The target is a SnoaL-like domain-containing protein from Pseudomonadota.

Target sequence: MSDDLQARVERLEARIHELEAIEGVRSAILDYALAHDCGQSDRVADLFTEQAQLDITGFSPDLDTTIKGREAIRAMYTALDKQYDNNPPFKHMVTNCHVTLESETAVAVTYLHQWGGPRTDAGPGGELYQDRLELESDGQWRFAHKRIVSTSTQTVGDAVSNDLTVGSE

Starting minibinder sequence: MSRSDKARRILRLAKEELKKVNKKGKYKKLIKKAQKLLDNEDEDFTEDEMKEALKVLAKAKKALESEGVNTAAIFANLPH

Predicted complex (target, then binder):
Amino acid sequence: MSDDLQARVERLEARIHELEAIEGVRSAILDYALAHDCGQSDRVADLFTEQAQLDITGFSPDLDTTIKGREAIRAMYTALDKQYDNNPPFKHMVTNCHVTLESETAVAVTYLHQWGGPRTDAGPGGELYQDRLELESDGQWRFAHKRIVSTSTQTVGDAVSNDLTVGSE
Amino acid sequence: MSRSDKARRILRLAKEELKKVNKKGKYKKLIKKAQKLLDNEDEDFTEDEMKEALKVLAKAKKALESEGVNTAAIFANLPH
Repeated sequence: MSDDLQARVERLEARIHELEAIEGVRSAILDYALAHDCGQSDRVADLFTEQAQLDITGFSPDLDTTIKGREAIRAMYTALDKQYDNNPPFKHMVTNCHVTLESETAVAVTYLHQWGGPRTDAGPGGELYQDRLELESDGQWRFAHKRIVSTSTQTVGDAVSNDLTVGSE
Repeated sequence: MSRSDKARRILRLAKEELKKVNKKGKYKKLIKKAQKLLDNEDEDFTEDEMKEALKVLAKAKKALESEGVNTAAIFANLPH
């Protein structure tokens, strides 16, 4: 095989792997939203690494919540689904997913828009997901760190500047 | 959903959990404050009302945690 042909094959393979990674990261974020809306807490938990961290922040410092580990995260979503009787007050509409890849890790910033569910007349709201994902050996991209950040009282720029997930750990 | 609506949703959930652990009226005053904030649901909270709501929520979180209640699901009713 010529050196030129080998180099072209390697470049094409690298580009394909990059595109697959971006798709895998975005698919994980979309899968989270759908699984959560369907009350499928086991599927939600499986999108997290075993030692994952989940943060809920930005509304008030006294109400900031951190949950560590896939099993604690599963328990939280299970309790939430029971609380709503598997009929959450809004649908998760995720958009503007910006992905930055670094080898087998990724950081993503995603906008969450809340659309009213069948049990509530609550209007739209705005939150950010600031995610760090890892490609695991089974080929699945999983959240190693998910930050859910309220933007109802701050700008997106301020929310991103105040967090450690985007751009570094 | 407005910040007032988010706060009201969490206040409702926290109030109901406090009632479950309210032995001998230990949390009667806190429950009453939560209910008073919930009575005016047709208007956004004023700045002073929001401060009071956040104060009540912080106290409720500490109270529920001291009773061994897992509060993550309650406060996950912010964004999730």

Every structure and binding effect here is computed, not measured.

The first trial swaps binder Lys61 to Glu, in helix 3, where the lysine grazes target Asp62, Asp64 and Thr65. Only swaps that improve predicted binding are kept. Does this one qualify?

Prediction: It doesn't; binding goes down. The variant cannot be placed reliably on the target, perhaps because the two aspartates repel glutamate. The starting design remains the current lead.

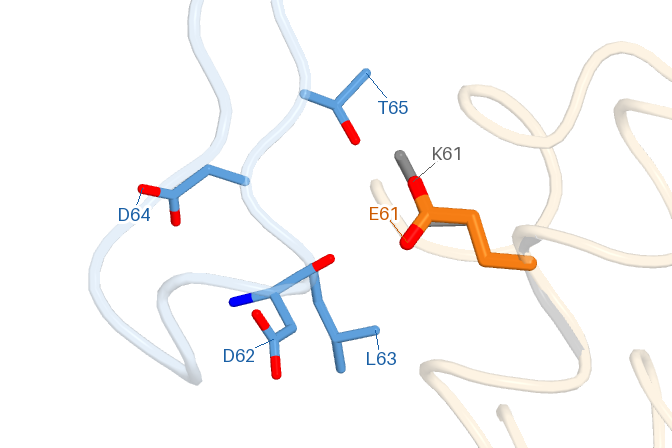
Binder Lys61 (gray) to Glu (orange), overlaid on the earlier pose beside target Asp62, Leu63, Asp64 and Thr65 (blue). Only one of the repeated predictions is pictured each time, with dashes for its possible hydrogen bonds; the text counts only contacts that most of the models share.

Binder Leu57, also in helix 3, rests against target Leu63. Would Leu57 to Gln hurt the binder's grip?

Prediction: Yes, it would weaken binding. No dependable binding arrangement emerges. A polar amide is probably a poor partner for the target's leucine.

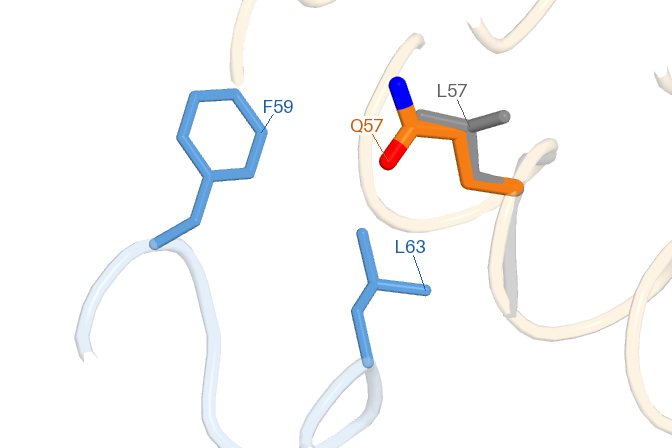
Binder Leu57 to Gln, overlaid on the earlier pose near target Phe59 and Leu63.

In helix 4, binder Leu78 lies against target Phe59. Is the binder improved by Leu78 to Lys?

Prediction: It appears not; binding worsens. The binder's placement becomes uncertain, plausibly because a charged group replaces a hydrophobic contact with the ring.

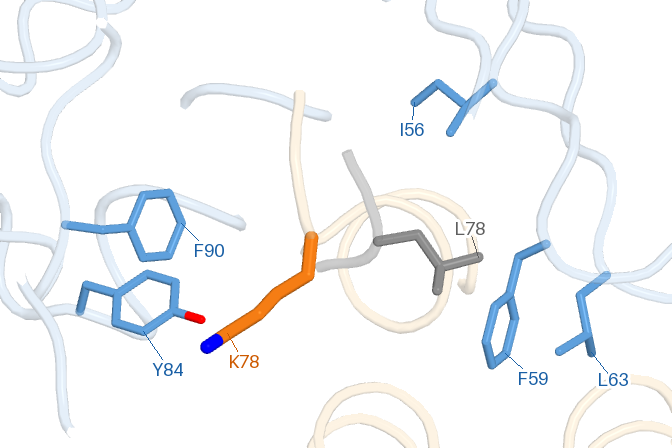
Binder Leu78 to Lys, with target Ile56, Phe59 and Leu63.

Binder Pro79, in the terminal loop, touches target strand residues Ile56, Glu127 and Ile148. Does Pro79 to Ala earn a place?

Prediction: It does; binding rises sharply. Alanine keeps the Glu127 and Ile148 contacts. Binder Met1 and Ala73 gain backbone hydrogen bonds to target Gln114 and Gln83, respectively, and binder Arg9 meets target Tyr84. Removing the rigid ring may let the binder settle better. This variant becomes the current lead.

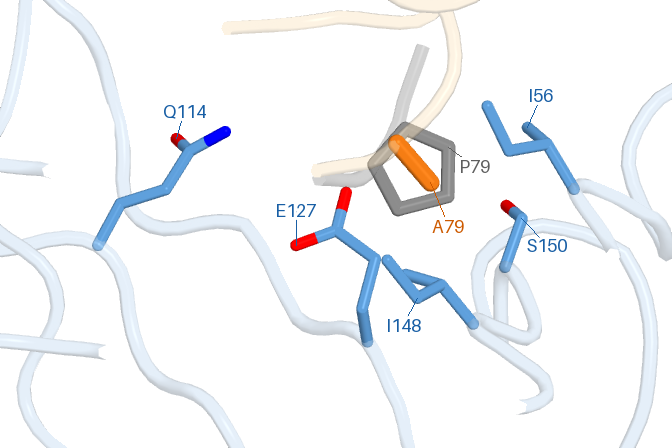
Binder Pro79 to Ala, with target Ile56, Glu127 and Ile148.

In the current lead, binder Lys61 leans on target Leu63. Would Lys61 to Ile loosen the grip?

Prediction: Yes, it would weaken binding greatly. Isoleucine finds no lasting partner. Helix 4 picks up contacts, but binder Ala73 loses its bond to target Gln83, and binder Ala79 leaves target Ile148. Lysine's reach and charge may suit this acidic target loop better.

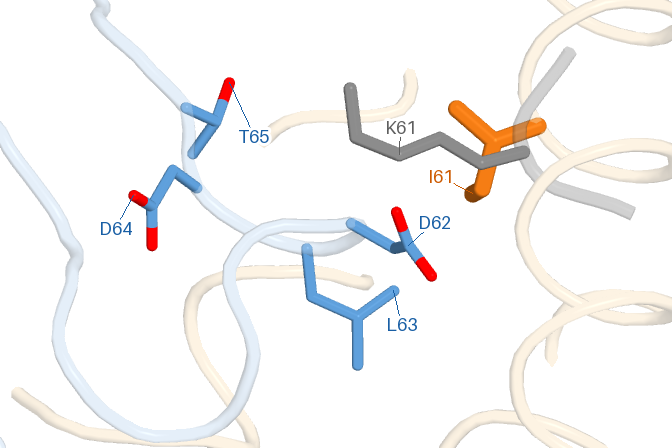
Binder Lys61 to Ile, with target Asp62, Leu63 and Asp64.

Binder Arg3, in helix 1, touches target Phe59, Ser152 and Thr153, while binder Lys61 still meets target Leu63. Is the binder improved by Arg3 to Gln together with Lys61 to Gly?

Prediction: It appears not; binding worsens. Gln3 retains only Phe59, and Gly61 has no stable contact. Glycine may also destabilize helix 3, though this trial cannot separate the swaps.

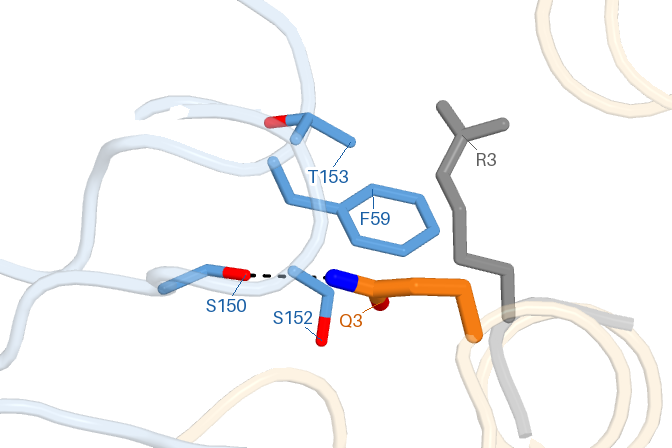
Binder Arg3 to Gln, with target Phe59, Ser152 and Thr153.

Binder Ala72, in helix 4, sits against target Ile67 and Met76. Does Ala72 to Asn make the cut?

Prediction: It does; binding goes up. Asparagine touches the same residues, so the contacts do not explain the gain, although the larger side chain may fit more snugly. Asn72 joins the current lead.

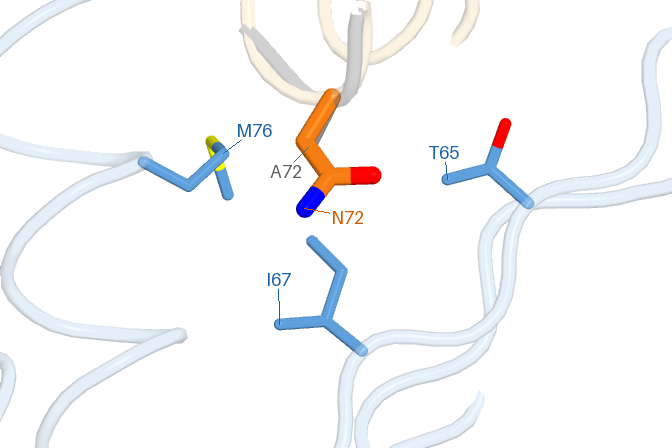
Binder Ala72 to Asn, with target Thr65, Ile67 and Met76.

Binder Leu78 contacts target Phe59 and Leu63. The binder's last residue, His80, nestles against target His36, Leu80 and Phe90, its backbone hydrogen-bonding to target Tyr32, His36, His92 and Tyr129. Would Leu78 to Glu plus His80 to Asn hurt the grip?

Prediction: Yes, binding would be far weaker. Glu78 loses the hydrophobic contacts and brings its negative charge near target Glu127, while Asn80 keeps only the backbone bond to His92. Charge repulsion, a loosened anchor or both could be responsible.

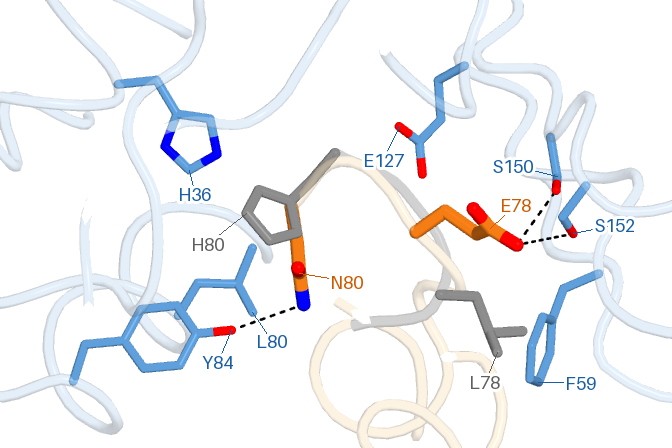
Binder Leu78 to Glu and His80 to Asn, with target His36, Phe59, Leu80 and Glu127.

Binder Ala63, in helix 3, has no regular contact with the target. Is the binder improved by Ala63 to Glu?

Prediction: It appears not; binding is essentially unchanged. Glutamate finds no partner either, probably because the position lies outside the interface. Alanine stays.

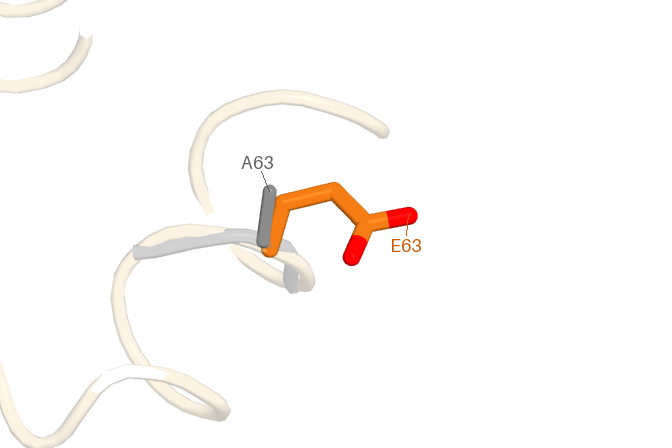
Binder Ala63 to Glu, with no target residue close enough to show.

Binder Ala73, in helix 4, touches the target's Ala79 and makes a backbone hydrogen bond to target Gln83. Does Ala73 to Glu qualify as an improvement?

Prediction: It doesn't; binding drops steeply. Both contacts survive, but binder Lys61, Asn72 and Ala79 lose touch with target Leu63, Met76 and Glu127, respectively. Fitting a longer, charged side chain against the target helix may shift the binder.

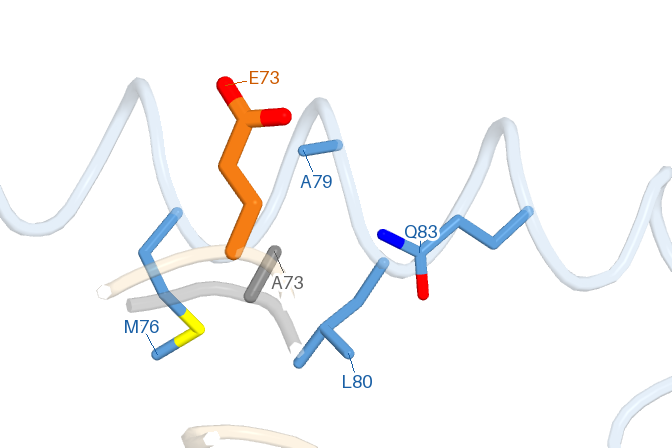
Binder Ala73 to Glu, with target Met76, Ala79, Leu80 and Gln83.

In helix 1, binder Arg9 lies against target Tyr84 and hydrogen-bonds to it, while binder Ile10 has no lasting target contact. Would Arg9 to Ile with Ile10 to Val hurt the grip?

Prediction: No, the pair would improve it. Ile9 only brushes Tyr84, and Val10 stays off the target. Elsewhere, binder Asp44 forms a salt bridge with target Arg119, and binder Asp5 and Ala73 reach target Pro118 and Leu80, though binder Met1 and Lys6 each give up a contact. Smaller side chains may let helix 1 reseat, but neither swap can be credited alone. Both enter the current lead.

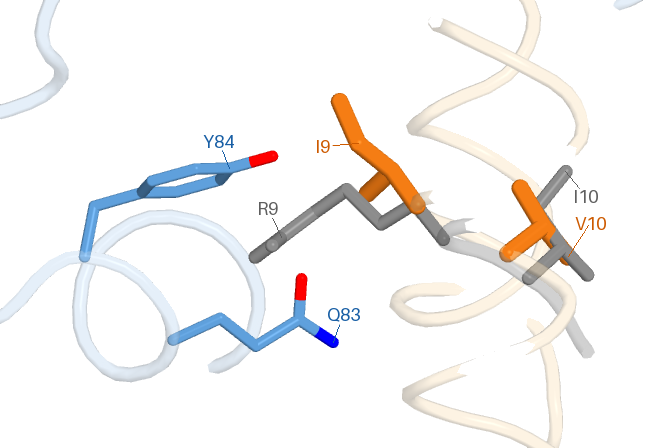
Binder Arg9 to Ile and Ile10 to Val, with target Gln83 and Tyr84.

Binder Ala79 rests on target Glu127 and Ile148. Is the current lead improved by Ala79 to Pro, restoring the original residue?

Prediction: It appears not; binding worsens greatly. Proline keeps both contacts and regains target Ile56, so touching more of the target is not enough. Its constrained backbone probably suits this loop poorly.

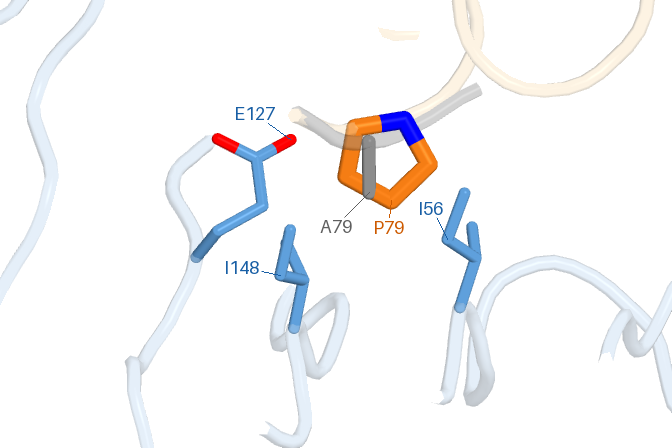
Binder Ala79 to Pro, with target Ile56, Glu127 and Ile148.

Binder Arg3 now lies along target Phe59, Ser152 and Thr153, hydrogen-bonding to Ser152 and the Phe59 backbone. Does Arg3 to Ala earn a place?

Prediction: It doesn't; binding is flat, and arginine stays. Ala3 keeps only Phe59, while binder Asn72 gains target Thr65. Arginine's bonds may offer little over bonds to water, which hints that Gly61 was the costlier half of the earlier pair.

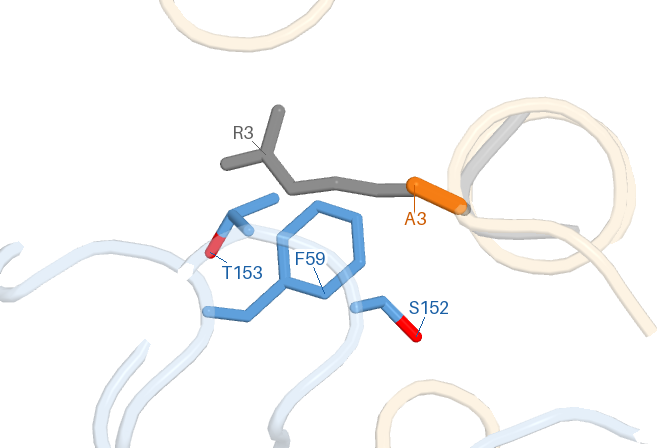
Binder Arg3 to Ala, with target Phe59, Ser152 and Thr153.

Binder Asp44, in a loop, holds the salt bridge to target Arg119. Would Asp44 to Gln weaken the grip?

Prediction: No, binding should hold steady. The bridge disappears, but binder Glu41 gains a backbone hydrogen bond to Arg119 and binder Lys6 meets target Phe59, possibly compensating. The current lead keeps Asp44.

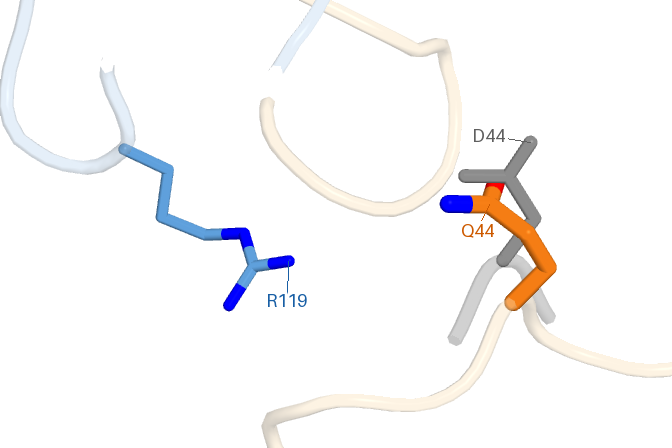
Binder Asp44 to Gln, with target Arg119.

Binder Ile9 only skims target Tyr84. Is the binder improved by Ile9 to Phe?

Prediction: It appears not; binding worsens. Phenylalanine makes fuller contact with Tyr84 and binder Lys6 regains target Phe59, but binder Asp5 leaves target Pro118. The bulky ring may nudge helix 1 into a less favorable position.

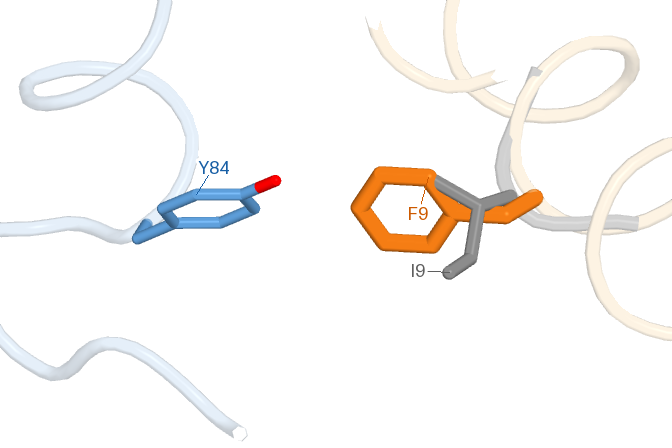
Binder Ile9 to Phe, with target Tyr84.

Binder Asn72 touches target Ile67 and Met76, and binder Ala79 touches target Glu127 and Ile148. Does Asn72 to Ala with Ala79 to Leu make the cut?

Prediction: It doesn't; binding goes down. Ala72 loses Met76, while Leu79 adds target Ile56, Thr57, Phe59 and Ser150. Undoing the earlier gain at position 72 could account for the decline, and leucine may crowd its site, but their shares are unknown.

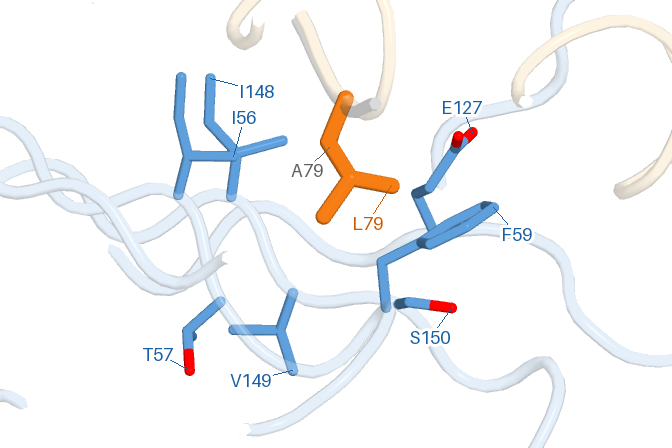
Binder Ala79 to Leu, with target Ile56, Phe59, Glu127 and Ile148.

The best design overall carries Arg9 to Ile, Ile10 to Val, Ala72 to Asn and Pro79 to Ala. It is predicted to bind far better than the start, with a confidently modelled interface.

Final sequence: MSRSDKARIVLRLAKEELKKVNKKGKYKKLIKKAQKLLDNEDEDFTEDEMKEALKVLAKAKKALESEGVNTNAIFANLAH

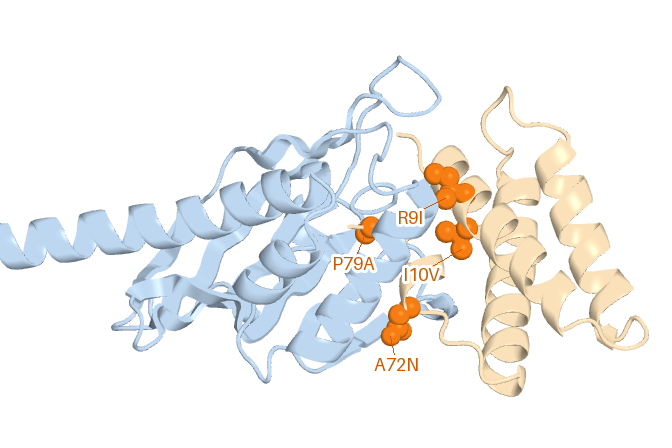
The final complex, with the target pale blue, the binder pale orange and the changed side chains as orange spheres.

What does this target want from a binder? The predictions favor an interface carried by helix 4 and the terminal loop, supported by helix 3. Hydrophobic binder Leu57 and Leu78 cover the target's Phe59 and Leu63 patch. Alanine is preferred at binder positions 73 and 79, asparagine at 72 and lysine at 61. Binder His80 appears to anchor the tail through hydrogen bonds to target Tyr32, His36, His92 and Tyr129, although it is never swapped alone. In helix 1, Ile9 and Val10 are favored as a pair, while the polar bonds of binder Arg3 and Asp44 each seem dispensable.

The predictions argue against polar or charged replacements for the two binder leucines, glutamate at 61 or 73, isoleucine at 61, proline at 79 and phenylalanine at 9. They favor side chains that let the whole binder sit well, even when another residue would touch more of the target.